# Designing a minibinder against a DUF4154 domain-containing protein from Persicobacter

Target sequence: MKNKILFFLWAMLLSASVTMAQGNQSFAFQKLYIYTFTKYVEWPAAVSEGDFVIGVLGQTGLLIHLQKMADEKTVDGREIKIVQLDKPEQAKDCHILFLAQNLSEQLPEVEQALNEAPVLVVTEQDGLAKEGSGINFIMVDGKLKFEMNLTSIEKSQLKVKDALKRFAVEVYS

Starting binder: MDQEELEEAIDRIFDELFDPKDEKVREAAMALLSRYPSPKRESIRKLLRELRKLAKKYKERKR

Backbone model:
């Protein structure tokens, strides 16, 4: 019966899609990595007063995890502020910008708006570290890893401790 | 422990390992994070177990 075969194939595709999405969505680990970046990346003195600002541009389940982190932790004694952004121009007010996967194509616009401002750009779409993102999350064998564009980070007036470079699966420089 | 409880336990112990100024302890914690960051429950339990071992070892060194 044609309808039973089509339903079975449809159910198999749905199951595979859900498994792939769950396997690619590691928000708790993305939050842990972002917290470690605050310890291994140094911002210039000009932006070292006031709150430590993490901006989110796009749609992501990471936002809730970041808010929980901000409620419980500090960065060198600074309160953490999580800001949902509406447009790339707001990114220059941040210390970290997370560009969610659904807006990955806006990376050039984000980079242009920042104009080398001291903001760590974090992305999660294959290939974006080569395109200038400072940190790019990727999945390798079901495990969350990251790439680094050291040239982009240093152009943004940021410094990276050697220990962090060793944990990146790729460092573009 | 359910998933959320495991994640919260990892958060607390990871923060404890990053609070001290011992760079070797921080690098060891990063190595564990890098090795086990799968969203599967078994991987999360293994990470928590390894972080607890590290924390115990760190406390013993401070004695």
């Amino acid at each position: 019966m044609k309808n039973k075969i089509l339903f079975f194939l449809w159910a198999m595709l749905l199951s595979a899609s859900v498994t792939m999405a769950q396997g690619n969505q590691s928000f708790a680990f993305q939050k842990l990595y972002i917290y470690t970046f605050t310890k291994y990346v140094e911002w210039p003195a000009a932006v070292s007063e006031g709150d430590f600002v993490i901006g989110v541009l796009g749609q992501t389940g990471l936002l809730i995890h970041l808010q929980k982190m901000a409620d419980e932790k500090t960065v060198d004694g600074r309160e953490i502020k999580i800001v949902q952004l509406d447009k790339p121009e707001q990114a220059k007010d941040c210390h970290i910008l997370f560009l969610a996967q659904n807006l990955s194509e806006q990376l050039p616009e984000v980079e242009q708006a920042l104009n080398e401002a001291p903001v760590l750009v974090v992305t999660e779409q294959d290939g974006l570290a080569k395109e200038g993102s400072g940190i790019n999350f990727i999945m390798v064998d079901g495990k969350l890893k990251f790439e680094m564009n050291l040239t982009s980070i240093e152009k943004s007036q940021l410094k990276v401790k050697d220990a962090l470079k060793r944990f990146a699966v790729e460092v573009y420089s | 422990m359910d998933q959320e409880e495991l994640e919260e336990a990892i958060d607390r112990i990871f923060d404890e390992l990053f609070d001290p100024k011992d760079e070797k302890v921080r690098e060891a914690a990063m190595a564990l994070l890098s090795r086990y960051p799968s969203p599967k429950r078994e991987s999360i339990r293994k990470l928590l177990r390894e972080l607890r071992k590290l924390a115990k070892k760190y406390k013993e060194r401070k004695r």

Every structure here, and every gain, loss or tie in binding, is computed rather than measured.

## Contacts along helices 1 and 2

Let's talk about arginine in place of the binder's Glu4, Glu7 and Ile10, plus aspartate in place of Glu27. On the target, Glu4 has no steady partner, Glu7 rests against Ala28, Ile10 grazes Leu32, and Glu27 meets Ala163 and forms a salt bridge with Arg166. The set hurts predicted binding badly, leaving no reliable bound structure. Added positive charge or a shortened reach to Arg166 could be responsible.

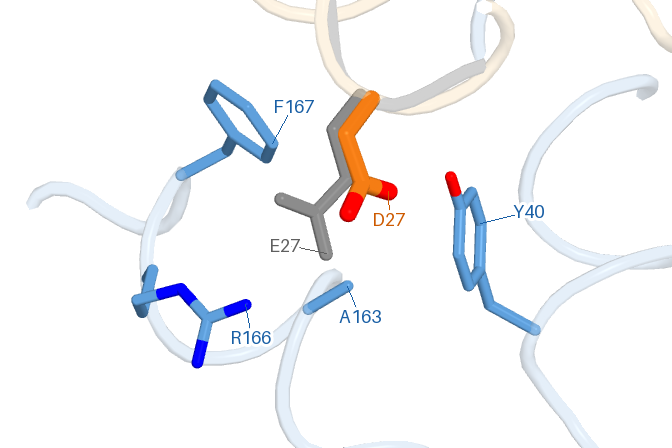
Aspartate in place of Glu27, overlaid on the earlier pose near target Tyr40, Ala163, Arg166 and Phe167, with the old side chain gray, the new one orange and target residues blue. Dashes in these pictures mark polar contacts in a single prediction; the description keeps to bonds found in a majority of the models.

Leu33, on helix 2, nestles against the target's Phe29, Leu32 and Tyr33. Lysine in place of Leu33 yields a binder predicted to grip far less firmly than the working design. It cannot be placed with confidence, probably because burying a charge among these oily side chains is costly.

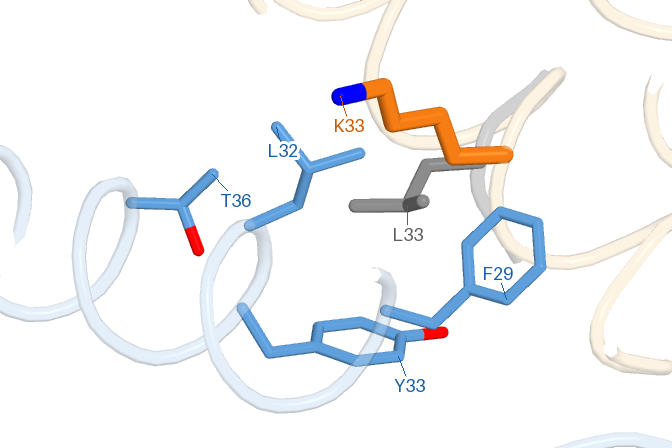
Lysine in place of Leu33, overlaid on the earlier pose by target Phe29, Leu32, Tyr33 and Thr36.

At the same patch, histidine in place of Leu33 sharply reduces predicted binding. Again no dependable complex emerges, suggesting that even a mostly neutral polar ring is a poor substitute for leucine.

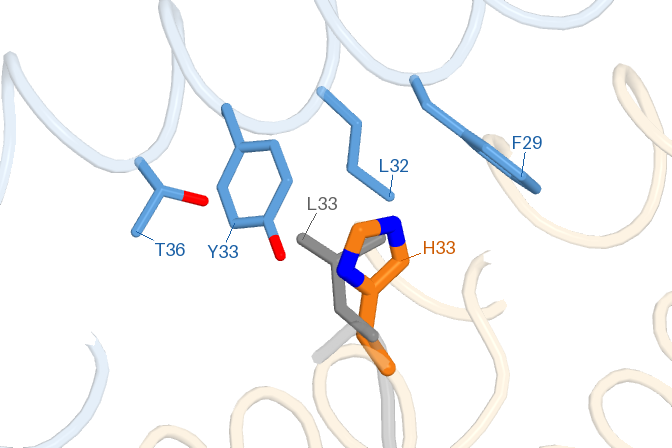
Histidine in place of Leu33, with target Phe29, Leu32, Tyr33 and Thr36.

Glu8, on helix 1, forms a salt bridge with the target's Lys68. With leucine in place of Glu8, the predicted grip loosens. Leucine finds no lasting partner, so the lost charge pair is the likely cost.

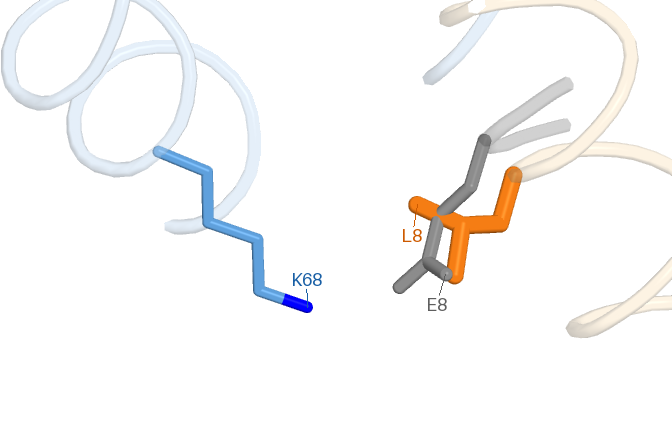
Leucine in place of Glu8, near target Lys68.

Next come arginine in place of Glu8, leucine in place of Phe14, tryptophan in place of Phe18 and methionine in place of Leu47. On the target, the old residues touch Lys68 (from Glu8), Leu32 (from Phe14), Thr36, Lys39 and Tyr40 (from Phe18), and Phe29 (from Leu47). Afterward, the binder shows a large loss in predicted affinity and no trustworthy placement. Charge reversal and reshaped nonpolar contacts are both plausible causes.

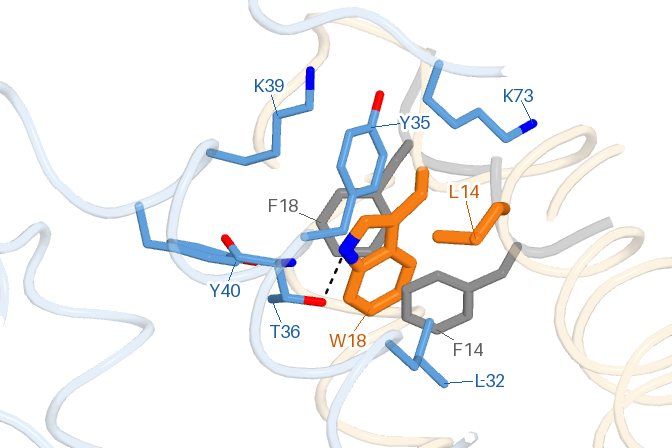
Tryptophan in place of Phe18 and leucine in place of Phe14, with target Leu32, Tyr35, Thr36, Lys39, Tyr40 and Lys73.

Asp11 pairs with the target's Lys31 but lies near its like-charged Glu72, while the binder's Arg35 brushes target Lys143. Swap in glycine in place of Asp11 and lysine in place of Arg35, and the binder ends up much weaker in the prediction. Its position is too uncertain to show why.

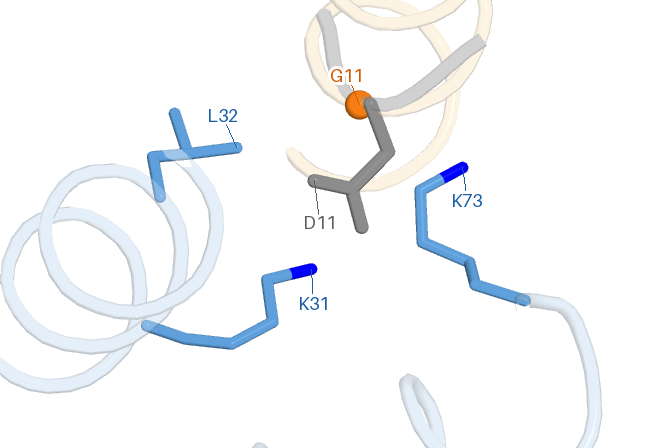
Glycine in place of Asp11, with target Lys31, Leu32 and Lys73.

## Around the target's Ala28, Phe29 and Leu32

Consider methionine in place of Ile44, a helix 3 residue leaning on the target's Phe29. It helps predicted binding, and this variant becomes the working design. The partner is unchanged, so the longer, flexible side chain may simply fit the ring better.

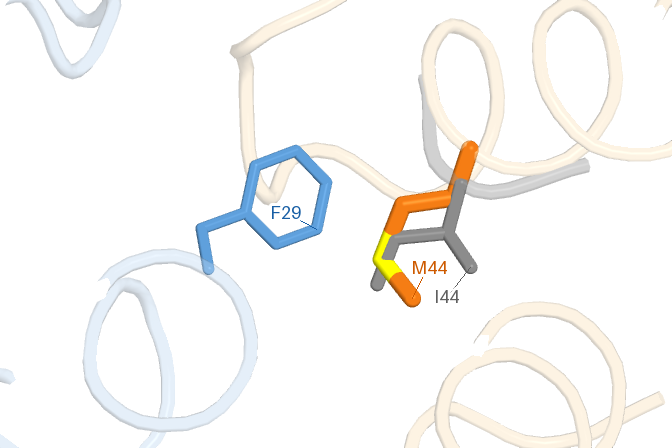
Methionine in place of Ile44, beside target Phe29.

Phe14 lies against the target's Leu32. Tyrosine in place of Phe14 yields a binder expected to grip about as firmly as the working design, and is not kept. It retains Leu32 and adds a hydrogen bond to target Thr36, which may only repay the cost of drawing a hydroxyl out of water.

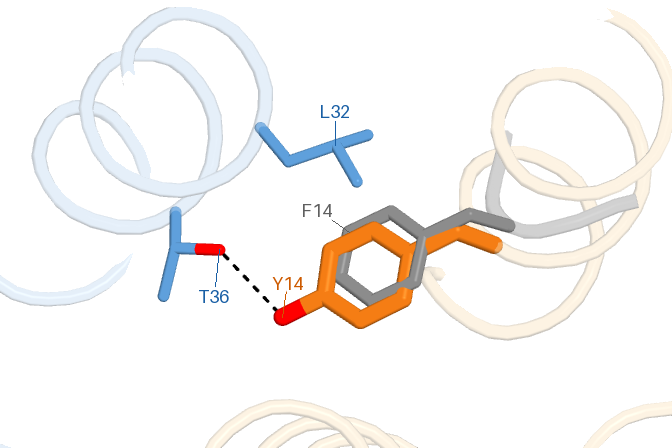
Tyrosine in place of Phe14, with target Leu32 and Thr36.

Glu7 touches the target's Ala28, and the binder's Arg26 sits near a like charge, target Lys161. Valine in place of Glu7, with lysine in place of Arg26, greatly reduces predicted binding. Both relationships persist, and the binder's Glu23 even gains a salt bridge to Lys161, so the contacts don't explain the drop.

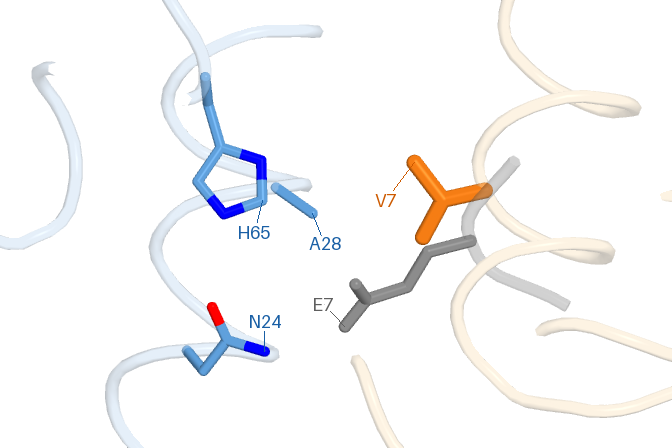
Valine in place of Glu7, with target Asn24, Ala28 and His65.

## The target's aromatic surface and its rim

Now take methionine in place of Asp15, which lies against the target's Lys73, and phenylalanine in place of Met30, which meets target Tyr33, Thr36 and Phe167. The predicted grip tightens greatly, and both edits enter the working design.

Phe30 keeps those partners and also reaches the target's Tyr40, Phe146 and Leu164, apparently filling a hydrophobic pocket more completely. Met15 spreads across target Lys31, Tyr35 and Lys73. The binder's Asp19 gains a hydrogen bond to Tyr35 and a salt bridge to Lys73, which loses its pairing with binder Asp11. Neither edit is tested alone, so the credit belongs to the pair.

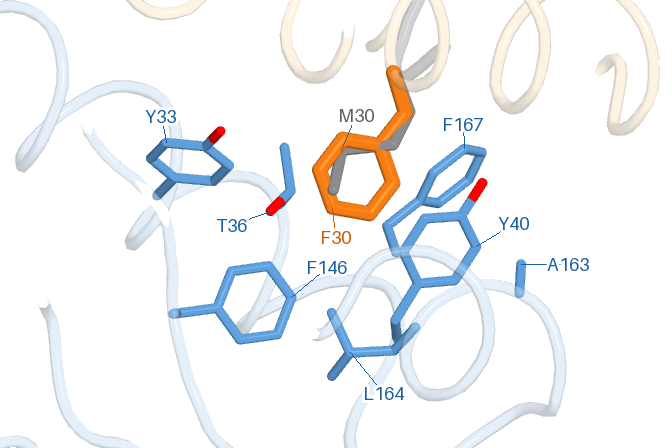
Phenylalanine in place of Met30, among target Tyr33, Thr36, Tyr40, Phe146, Ala163, Leu164 and Phe167.

The next trial combines leucine in place of Met15, glutamate in place of Leu33, leucine in place of Ser38 and isoleucine in place of Pro39. Met15 and Leu33 hold the patches just described. In the loop, Ser38 hydrogen-bonds to the target's Gly142 backbone and touches its Lys143, while Pro39 meets its Gln25 and Phe29. After these edits, predicted affinity falls steeply and no convincing complex forms. Glutamate at 33 is a natural suspect, given the other polar residues tried there, but it is not isolated.

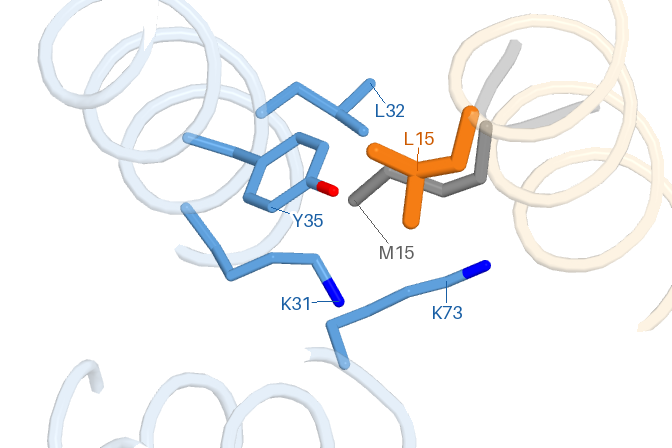
Leucine in place of Met15, overlaid on the earlier pose by target Lys31, Leu32, Tyr35 and Lys73.

By now, Glu8 only skims the target's Lys68. Swap in methionine in place of Glu8 and the binder is predicted to bind much like the working design, which stays. Methionine makes no steady contact. Unlike the earlier leucine, it has no salt bridge to break, which may explain the tolerance.

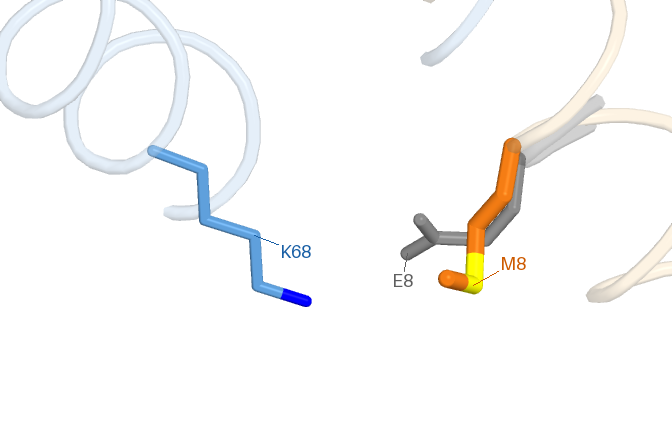
Methionine in place of Glu8, near target Lys68.

## The binder's loop and flanking helices

Let's look at tryptophan in place of Pro37, which rests against the target's Lys143 and Leu144 and shares a backbone hydrogen bond with Leu144. It severely hurts predicted binding. The bond survives, and the ring reaches target Phe29, Leu32 and Tyr33, but the binder's Phe14 loses Leu32. The bulky ring may disturb packing that already works.

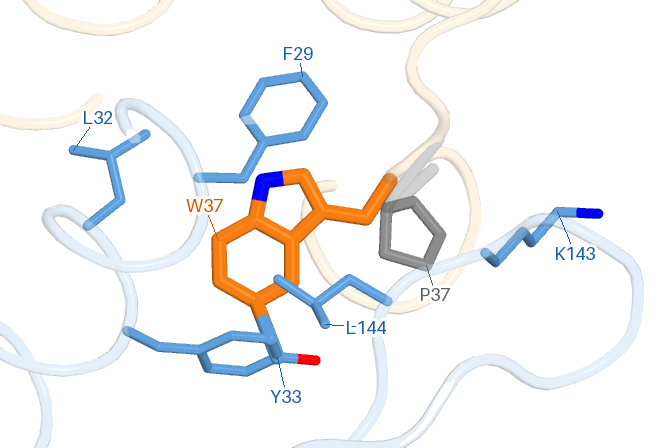
Tryptophan in place of Pro37, with target Phe29, Leu32, Tyr33, Lys143 and Leu144.

Glu7 and Met44 lie against the target's Ala28 and Phe29, respectively. Serine in place of Glu7, with glutamine in place of Met44, yields a binder with a far weaker predicted grip. Both new residues hydrogen-bond to target Gln25 instead. Such bonds compete with water and probably cannot make up for the lost packing.

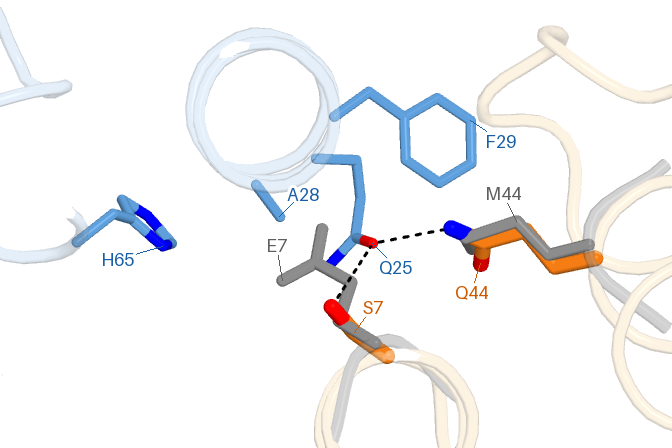
Serine in place of Glu7 and glutamine in place of Met44, with target Gln25, Ala28, Phe29 and His65.

Next are aspartate in place of Glu8, leucine in place of Phe14, phenylalanine in place of Tyr36 and methionine in place of Leu47. On the target, Glu8 grazes Lys68, Phe14 covers Leu32 and Thr36, Tyr36 brushes Phe29, and Leu47 presses against that same ring. In this binder, the combination strongly reduces predicted binding. Leu14 keeps Leu32 but loses Thr36, Met47 keeps Phe29, and Asp8 and Phe36 have no steady partners. Shrinking position 14 may matter, though both trials that do so also alter positions 8 and 47.

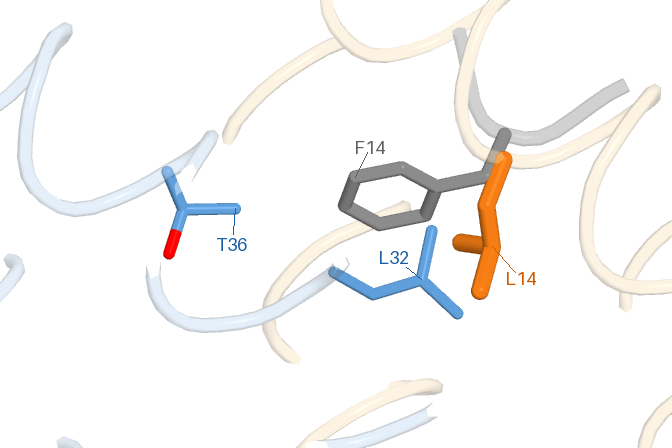
Leucine in place of Phe14, with target Leu32 and Thr36.

Another trial brings lysine in place of Gln3, glycine in place of Asp11, methionine in place of Phe18 and valine in place of Ser34. On the target, Gln3 skims Gln25, Asp11 pairs with Lys31 near Glu72, Phe18 covers Tyr35, Thr36, Lys39 and Tyr40, and Ser34 meets Phe167. The predicted grip tightens, and the whole set joins the working design.

Lys3 still skims Gln25. Gly11 only grazes target Leu32, shedding both the salt bridge and the repulsion. Met18 keeps its predecessor's partners except Lys39, and Val34 offers Phe167 a more hydrophobic neighbor. The binder's Glu27 also gains a backbone hydrogen bond with target Tyr40. Any of these could contribute, and the earlier loss with Gly11 evidently depended on its context.

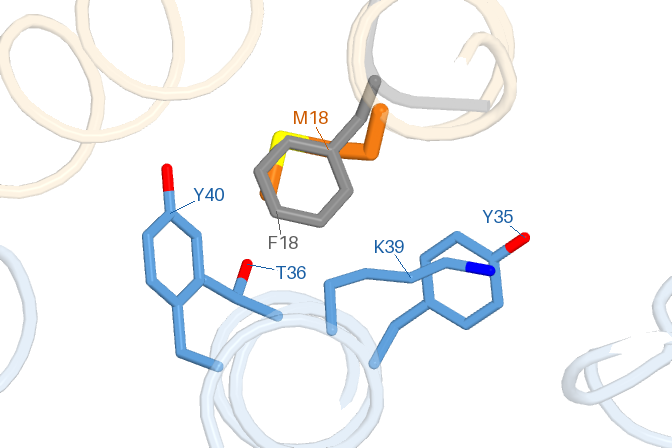
Methionine in place of Phe18, with target Tyr35, Thr36, Lys39 and Tyr40.

Pro39 now makes only glancing contact with the target's Gln25, Ser26, Phe29 and Gly142. After putting glycine in place of Pro39, predicted affinity is roughly level, and the edit is set aside. Glycine just brushes Gln25. The binder's Val34 gains contacts while its Phe30 loses some, changes that may offset each other.

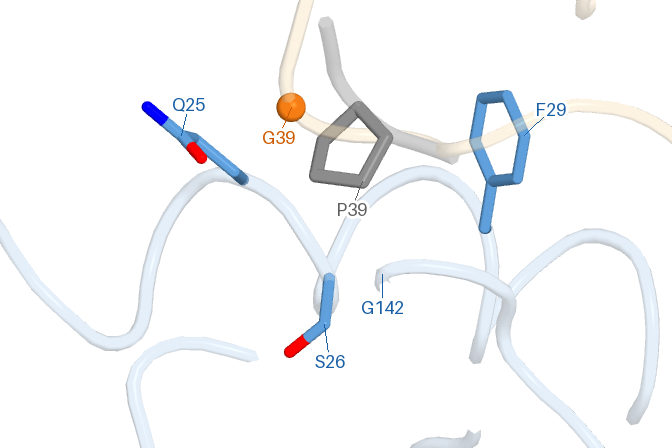
Glycine in place of Pro39, with target Gln25, Ser26, Phe29 and Gly142.

Pro37 still sits against the target's Lys143 and Leu144. Swap in alanine in place of Pro37 and predicted binding ends up about the same, so proline stays. Alanine touches target Phe29 and preserves the backbone bond to Leu144. Alongside the tryptophan result, this suggests that compactness matters more here than proline's ring.

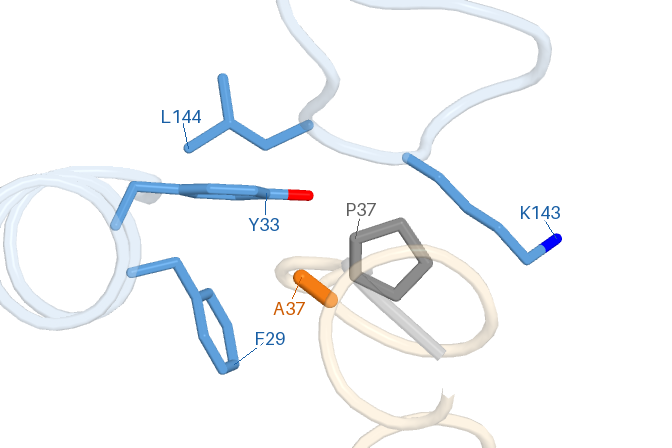
Alanine in place of Pro37, with target Phe29, Tyr33, Lys143 and Leu144.

## What this target wants

The best design carries Lys3, Gly11, Met15, Met18, Phe30, Val34 and Met44. It has a confidently modelled interface and is predicted to bind far better than the start.

Final binder: MDKEELEEAIGRIFMELMDPKDEKVREAAFALLVRYPSPKRESMRKLLRELRKLAKKYKERKR

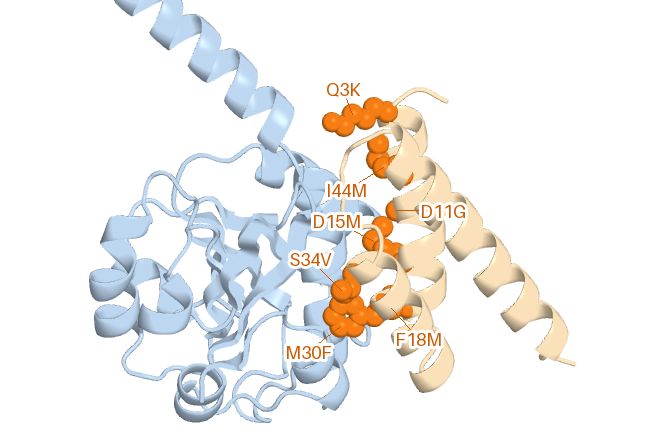
The final complex, with the target pale blue, the binder pale orange and side chains that differ from the start as orange spheres.

The predictions favor a hydrophobic center. On helix 2, that means leucine at 33 against the target's Phe29, Leu32 and Tyr33. The best design also sets phenylalanine at 30 in the pocket lined by target Tyr33, Tyr40, Phe146, Leu164 and Phe167, with the smaller Ala31 and Val34 beside Phe167. On helix 3, methionine is preferred to isoleucine at 44, joining Leu47 against target Phe29.

On helix 1, either phenylalanine or tyrosine suits position 14, and methionines at 15 and 18 cover the surface around target Tyr35, though both arrived with other edits. The loop favors a compact residue at 37 that keeps the backbone bond to target Leu144. At the rim, the binder's acidic Asp19 and Glu27 pair with the target's Lys73 and Arg166.

The predictions argue against polar or charged residues at 33, a bulky ring at 37, and removing a salt bridge with nothing in return. Less certainly, they discourage trading the packing at 7 and 44 for hydrogen bonds.